# Swapping side chains on a nanobody against a DUF1579 protein

The target was a DUF1579 domain-containing protein from Portibacter, possibly just one domain of it.

Target sequence: MACGEKTTEAETPKKTTNQGTELSELDWMLGKWKREDTGELALWSKKENSYFGGMKVTLNNKEQAVIQGVLALEGRKDGIFFSTKEKGQRNANRVEYKMSNTNFDAPKFTNPNQSYPKHISYMKIGNDKIKVEETGVGGKGTSYYFVREI

Starting nanobody, numbered sequentially along the chain: QVQLQESGGGLVQAGGSLRLSCAASERTFRRYNMGWFRQAPGREREFLAQIERSKGITYYAESVKDRTTISRDNAKNTVYLEMNNLNADDTGIYFCAAGSGEFAVEEEDFSYWGQGTQVTVSS

Co-folded model of the target and the binder:
């Protein structure tokens, strides 16, 4: 079947262009993170200066890692974008959020077409802890913490 | 440069098991995360499993986690995929792939690919 608006080739690693915004101010997000309340892992790796790739992972009863979703941070000419996709979904099902503020220690990503979450914030508490806030209409939402794993 | 060669494909009965091997030509094989993908007719290629280069941690797609095992033998420069309880939906071309990043999940994270081996599941 046909892919969505973007070809599958658009997801493959690309050489860096002058049009991409560098993500160096978000380097603190790189690495392995464990969500305190659920144990879910989030892994972030720099693929290019303007592209971080990530994944959400849960551990099963045999401590095998099971991939739940794919994450990305992408610096584009018109801004920085955060996206999520459930593992196994086509790229047309990827949900994108645009960075809507200028604080690189607490970037906020917004998708006005989503009801929940509409906003996702990653707040740097320090080098080893992140607070995530997910909010929707009326500012209602949840928060949780990631702690850096070795 | 790494060259990858899959083997072990062919015709398998539904309910049976599959064991694929992927031999690498490179002595520094242990420097690569190794993964398995498959492509059913008319569908996009999908990730099945990955084994990390460093600690050998294995990662699996949710859809196959309960019946799939990836393993590697660095002394033989070989990665394996074992899958049980096969059904017709498992028919497709299975690809071995290698990448050098911290982890590799999507196709663009893998720089080297085998030619693929056909697996056909019969009733």
């Amino acid at each position: 079947m046909a892919c969505g608006e973007k070809t599958t080739e658009a997801e493959t690693p690309k050489k860096t262009t002058n049009q991409g915004t560098e993500l160096s101010e978000l380097d603190w997000m790189l690495g392995k993170w464990k969500r305190e309340d659920t144990g879910e892992l989030a892994l972030w790796s720099k693929k290019e200066n303007s592209y971080f790739g990530g994944m959400k992972v849960t551990l099963n009863n045999k401590e095998q890692a099971v991939i739940q979703g794919v994450l990305a941070l992408e610096g584009r000419k018109d801004g920085i974008f955060f996206s999520t996709k459930e593992k196994g979904q086509r790229n047309a099902n990827r949900v994108e959020y645009k960075m809507s503020n200028t604080n690189f220690d607490a970037p906020k990503f917004t998708n006005p077409n989503q009801s929940y979450p509409k906003h996702i914030s990653y707040m740097k508490i320090g080098n080893d802890k992140i607070k995530v806030e997910e909010t929707g209409v009326g500012g209602k939402g949840t928060s949780y913490y990631f702690v850096r794993e070795i | 440069q790494v060259q990858l060669q899959e083997s072990g494909g062919g015709l398998v009965q539904a309910g049976g098991s599959l064991r694929l091997s992927c031999a690498a030509s490179e002595r520094t094989f242990r420097r690569y995360n190794m993964g398995w993908f498959r492509q059913a007719p008319g569908r996009e290629r999908e990730f099945l499993a990955q084994i990390e280069r460093s600690k050998g941690i294995t990662y699996y797609a949710e859809s196959v986690k309960d019946r799939t095992t990836i393993s590697r033998d660095n002394a033989k420069n070989t990665v394996y995929l074992e899958m049980n309880n096969l059904n017709a939906d498992d028919t497709g071309i299975y690809f071995c792939a290698a990448g050098s990043g911290e982890f590799a999940v999507e196709e663009e994270d893998f720089s080297y690919w085998g030619q693929g081996t056909q697996v056909t599941v019969s009733s």

Every structure and binding outcome here is a computed prediction, with no affinity measurement behind it.

1. The first design made the swap T28I in the binder's CDR1, where the threonine had no steady target contact. It scored above the starting sequence and became the baseline. Isoleucine made no steady contact either, but the pose shifted. The backbone of binder E102 gained hydrogen bonds to target S45 and K47, while binder F103 lost its bond to K47 and two framework contacts disappeared. Any benefit was probably indirect.

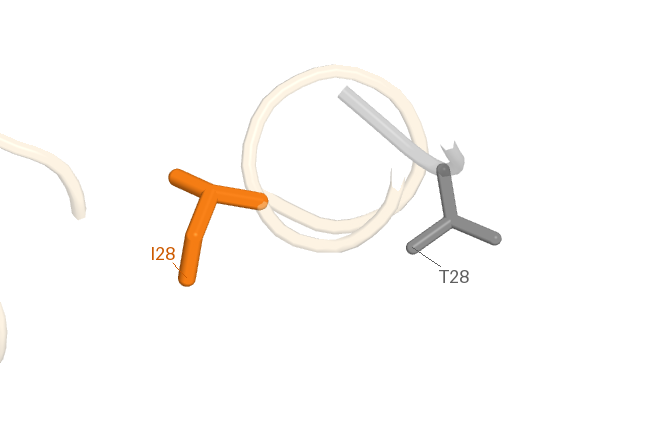
T28I with the old binder laid onto the new pose, old side chain gray and new one orange; target residues, blue in these close-ups, are too distant to appear. Here and below, any dashes link polar atoms that lie close in one sampled model; the description keeps to bonds found in a majority of the models.

2. F103L changed a CDR3 phenylalanine that lay against target L43, W44, S45 and M55. The modelled interaction got weaker, so the swap was dropped. Leucine reached the same residues, but neighboring E102 lost both backbone hydrogen bonds. A smaller side chain may have braced the loop less well.

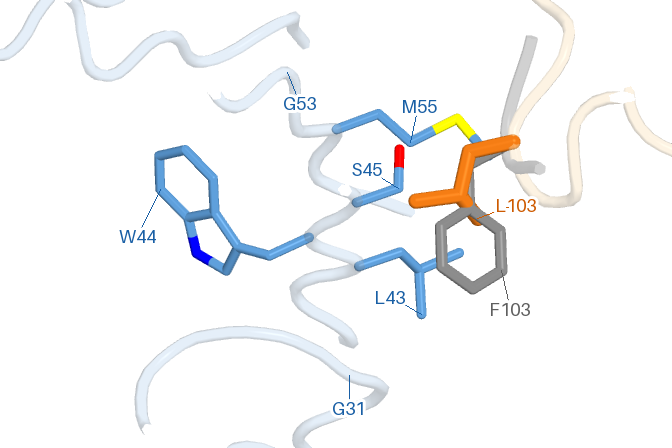
F103L beside target G31, L43, W44, S45, G53 and M55.

3. F103W replaced that same ring, again on target L43, W44, S45 and M55. The modelled interface improved, and this became the baseline. Tryptophan kept those partners and extended to target G31 and K32. Its broad indole probably covered more of the patch, consistent with leucine having fared worse.

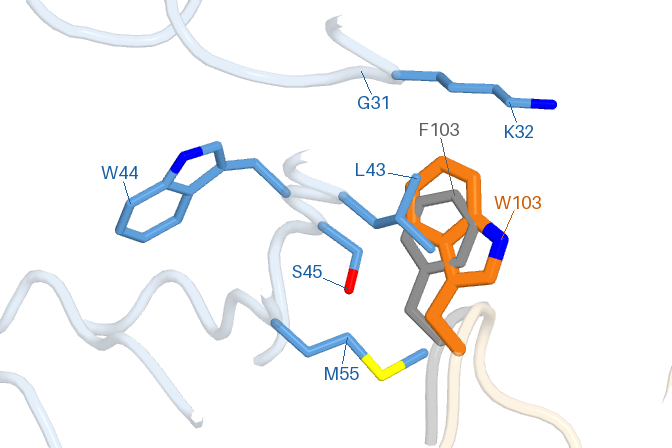
F103W with target G31, K32, L43, W44, S45 and M55.

4. S111D put a negative charge in place of a CDR3 serine with no steady partner on the target. The design scored about level with the baseline and was not kept. Aspartate found no lasting contact either, which likely explains the indifference.

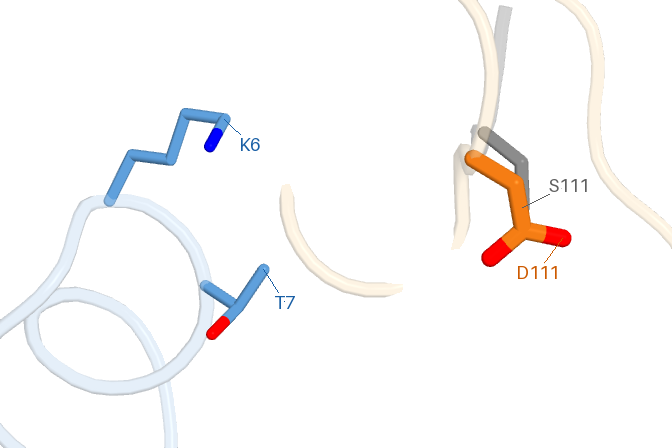
S111D near target K6 and T7.

5. In CDR2, Y59I replaced a tyrosine resting on target M55, V57, A65 and I67. The design scored far below the baseline and was discarded. No reliable pose emerged, so its contacts could not be read. Isoleucine suits a nonpolar surface in principle, but it probably lacked the reach and flat face to span this one.

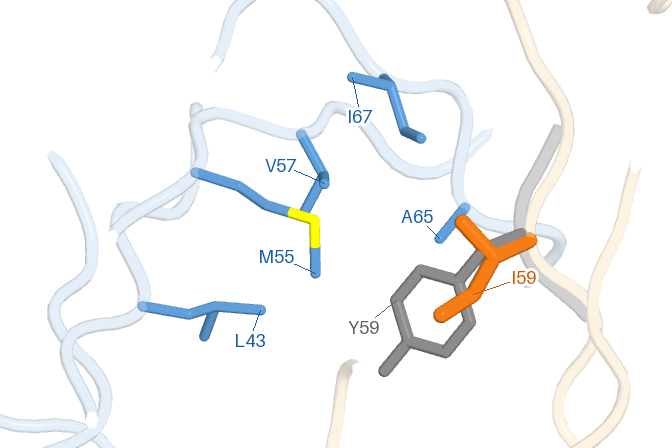
Y59I with target L43, M55, V57, A65 and I67.

6. Next came E102V/W103V/E106R/S111V, all in CDR3. Binder E102 had hydrogen-bonded to target S45 and K47, W103 had covered the patch around L43, E106 had touched V70 and paired with R94, and S111 had no steady contact. The modelled interface deteriorated sharply, and the baseline stayed. In a shifted pose, V102 touched L43 and S45 without the hydrogen bonds, V103 kept only L43 and M55, and R106 traded the salt bridge for a hydrogen bond to target Y51. Lost coverage and charge reversal were both plausible causes.

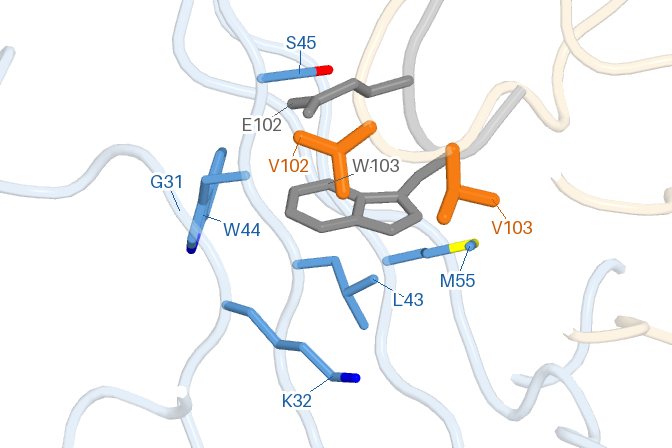
W103V and E102V beside target G31, K32, L43, W44, S45 and M55.

7. Y59W/W103Q/D109Y/Y112T changed the binder's two aromatics flanking target M55, an aspartate salt-bridged to target K47, and a tyrosine with no steady contact. The modelled interaction became much weaker, and none of the swaps was kept. The complex could not be placed with confidence. Disturbing several contacts at once may have been too much, though no single swap could be blamed.

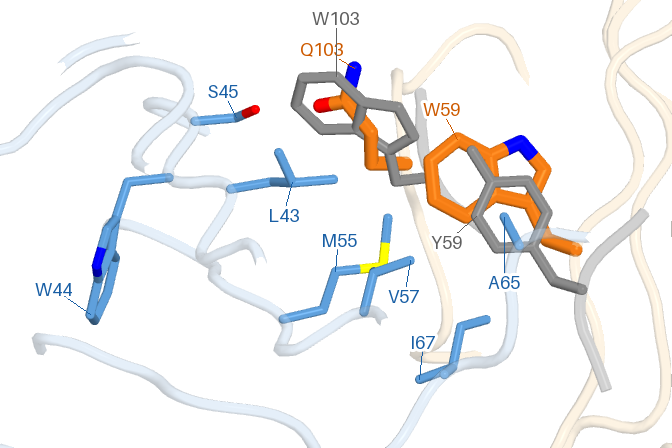
Y59W and W103Q with target L43, W44, S45, M55, V57, A65 and I67.

8. Y32H/I57F/A104P/E108S spanned all three CDRs. Binder I57 had only grazed target E63, and the other three residues had no steady contacts. This design scored above the baseline, and all four swaps were carried forward. The pose shifted, and F57 lay along target K62, E63, Q64 and A65. Binder P104 brushed target K47, D109 gained packing against that lysine, and V105 lost target I67, while H32 and S108 remained unengaged. The new ring was the most visible gain, but the credit belonged to the group.

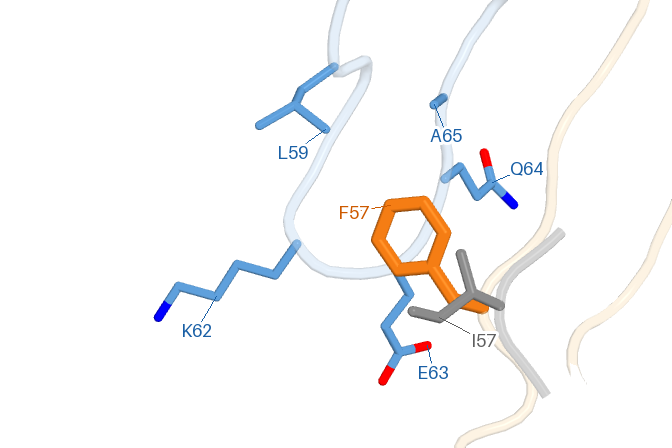
I57F alongside target L59, K62, E63, Q64 and A65.

9. E102W altered the binder residue whose backbone bonded to target S45 and K47. The modelled interface deteriorated badly, and the swap was dropped. Tryptophan touched target G31 but made neither hydrogen bond. Binder W103 also lost target S45, Y59 lost V57, and E106 lost its salt bridge to R94. The extra bulk probably pushed the loop out of its seat.

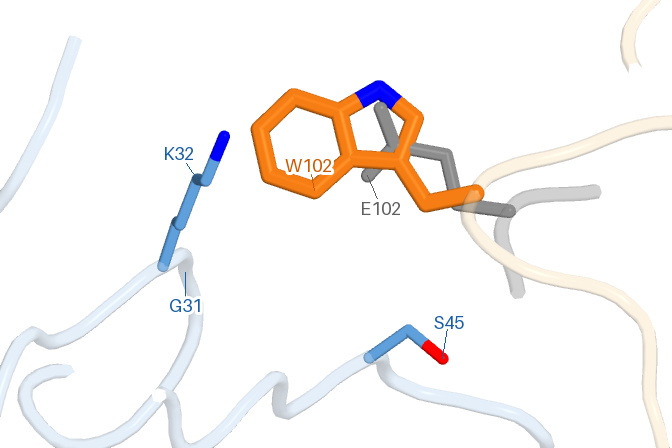
E102W near target G31, K32 and S45.

10. E106F replaced a binder glutamate that sat on target V70 and formed salt bridges with K85 and R94. It scored far below the baseline, which stood. In a shifted pose, the ring packed against target K47 and V70, but both salt bridges were gone. Nonpolar contact apparently could not substitute for an acid facing two positive charges.

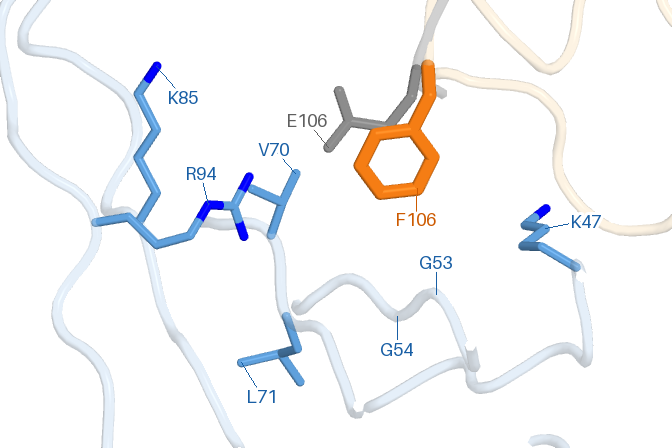
E106F with target K47, G53, G54, V70, L71, K85 and R94.

11. One position along, E107T changed a binder glutamate with no steady target contact. The modelled interaction was essentially unchanged, and the baseline was retained. Threonine stayed unengaged too, suggesting that this charge contributed little.

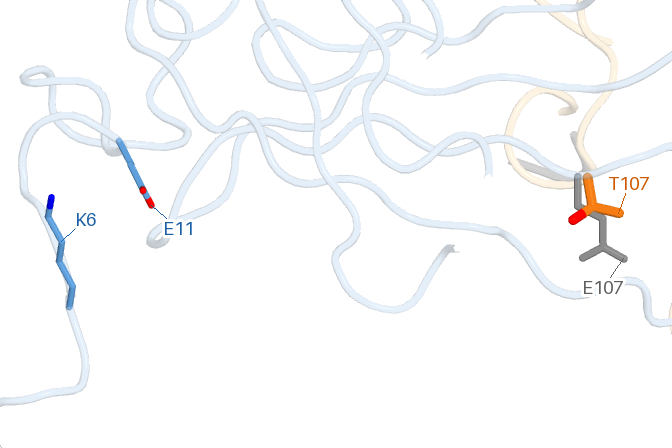
E107T near target K6 and E11.

12. G56P/F57W/P104N/E106Y touched both CDR2 and CDR3. Binder G56 had grazed target E63, F57 had lined K62 through A65, P104 had brushed K47, and E106 had paired with K85 and R94. The modelled interaction got far weaker, so the set was discarded. The pose moved, leaving W57 on only target L59 and E63, while P56 and N104 made glancing contacts. Y106 kept V70 and bonded to the backbone of target L71 but formed no salt bridges. Given E106F, that loss probably contributed.

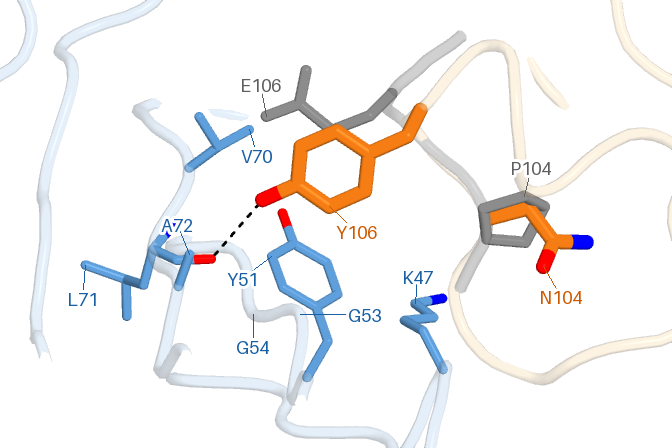
E106Y and P104N with target K47, Y51, G53, G54, V70, L71 and A72.

13. F57S/E102S/E107D/S108G replaced the binder's ring along target K62 through A65, the glutamate bonded to S45 and K47, and two residues without steady contacts. The design scored below the baseline and was set aside. S57 made no lasting contact, and in the shifted pose binder T58 lost its hydrogen bonds to target E63. S102 preserved both backbone bonds, and positions 107 and 108 stayed unengaged, so suspicion fell on the missing ring.

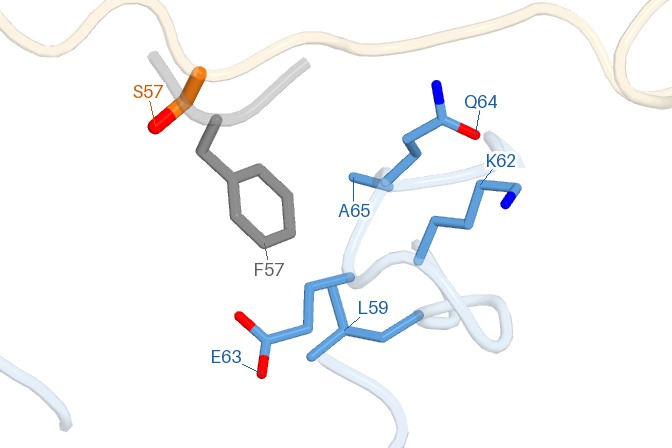
F57S beside target L59, K62, E63, Q64 and A65.

14. V105T exchanged a methyl for a hydroxyl on a CDR3 valine that contacted target M55 and V70. The modelled interface deteriorated severely, and valine was kept. Threonine touched target G54 and M55 but no longer V70, and binder E102 lost both backbone hydrogen bonds. With the two side chains so similar in shape, polarity in a greasy spot was the likely problem.

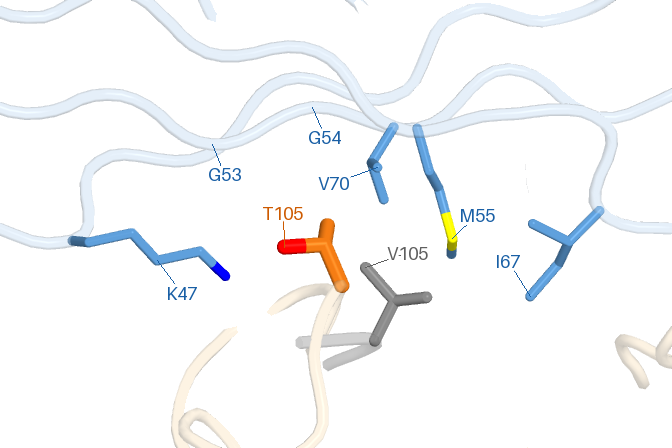
V105T with target K47, G53, G54, M55, I67 and V70.

15. The next design was F57W/Y59L/E102S/S108G. Binder F57 had lined target K62 through A65, Y59 had covered L43, M55, V57, A65 and I67, E102 had bonded to S45 and K47, and S108 had no steady partner. It scored far below the baseline and was dropped. No trustworthy pose was found, as with the earlier designs lacking Y59. That made the tyrosine's loss a likely contributor, though it was not isolated here.

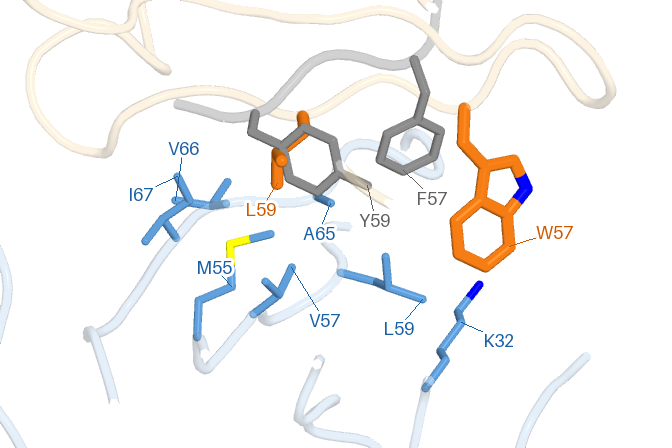
Y59L and F57W with target K32, M55, V57, L59, A65, V66 and I67.

16. F57S, this time alone, removed the binder's ring from target K62 through A65. The modelled interaction got weaker, and phenylalanine stayed. Serine had no steady contact, the pose shifted, and binder T58 lost its hydrogen bonds to target E63 and A65. A new bond from binder K65 to target Q64 evidently did not compensate. The ring probably helped hold the neighboring backbone against the target.

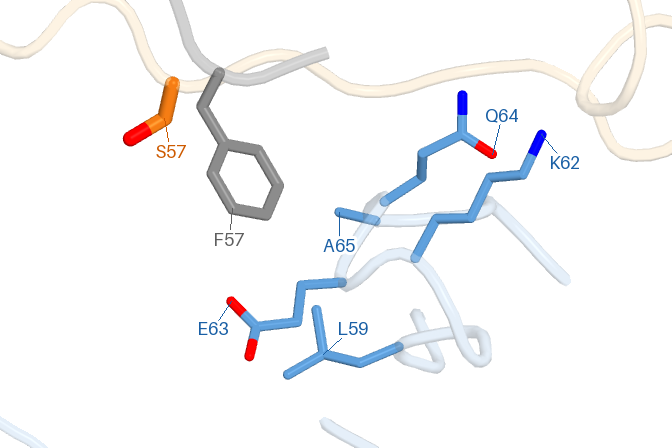
The single swap F57S near target L59, K62, E63, Q64 and A65.

17. In Q50M/W103E/P104E/D109Q, binder Q50 had no steady contact, W103 had covered the patch around target L43, P104 had brushed K47, and D109 had formed a salt bridge with K47. The modelled interface deteriorated greatly, and the baseline held. After a pose shift, E103 touched only L43, while M50 and Q109 were unengaged. E104 took over the K47 salt bridge and E106 gained one with target K87, but these probably could not offset the lost aromatic coverage.

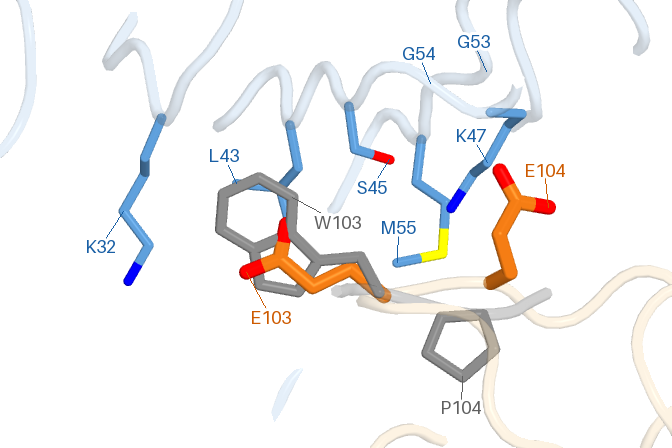
W103E and P104E with target K32, L43, S45, K47, G53, G54 and M55.

18. E102Q neutralized the binder glutamate whose backbone bonded to target S45 and K47. It scored about the same as the baseline and was not adopted. Both hydrogen bonds survived, suggesting that backbone placement mattered more here than charge.

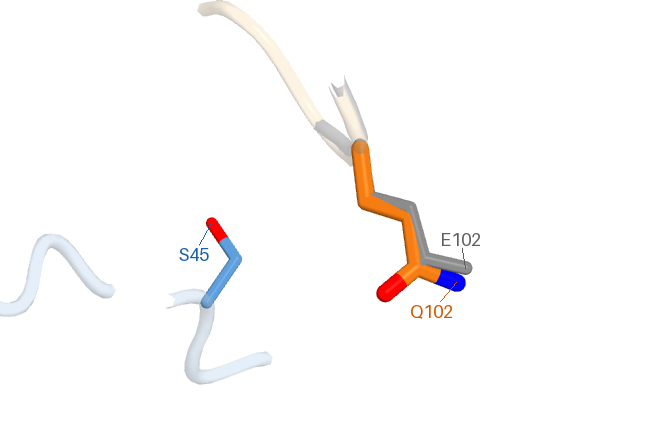
E102Q beside target S45.

The best design overall was the one from design 8, carrying T28I/Y32H/I57F/F103W/A104P/E108S. It scored far above the starting nanobody, with a confidently predicted interface.

Final sequence: QVQLQESGGGLVQAGGSLRLSCAASERIFRRHNMGWFRQAPGREREFLAQIERSKGFTYYAESVKDRTTISRDNAKNTVYLEMNNLNADDTGIYFCAAGSGEWPVEESDFSYWGQGTQVTVSS

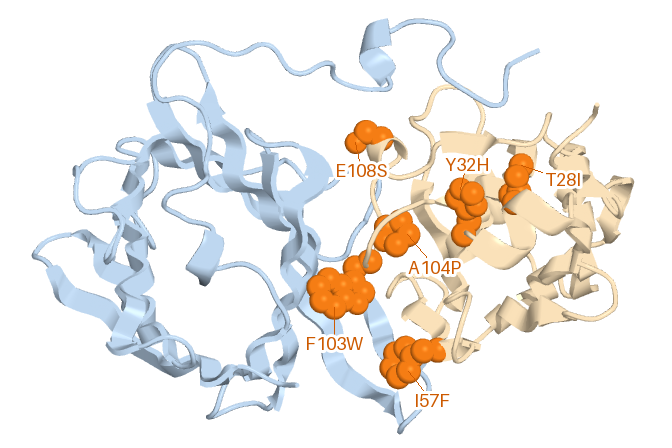
The final complex, with the target pale blue, the binder pale orange and side chains that differ from the start as orange spheres.

For this target, the predictions favor aromatic cover over its exposed strands and adjoining loops. At binder position 103, tryptophan on the patch around target L43 and M55 was preferred to phenylalanine, and phenylalanine to leucine. They favor tyrosine at 59, across target M55, V57, A65 and I67, and phenylalanine at 57, along K62 through A65. Binder 105 was best left a nonpolar valine against target M55 and V70.

The favored polar contacts are an acid at binder 106 facing target K85 and R94, and backbone hydrogen bonds from binder 102 to target S45 and K47 and from T58 and Y60 to target E63, A65 and I67. Binder D109 also paired with target K47, though it was never changed alone.

The predictions argue against shrinking the three aromatics, putting a bulky ring at binder 102, adding a hydroxyl at 105 or giving up the acid at 106. The single swaps tried at 107 and 111, and the neutral glutamine at 102, made little modelled difference.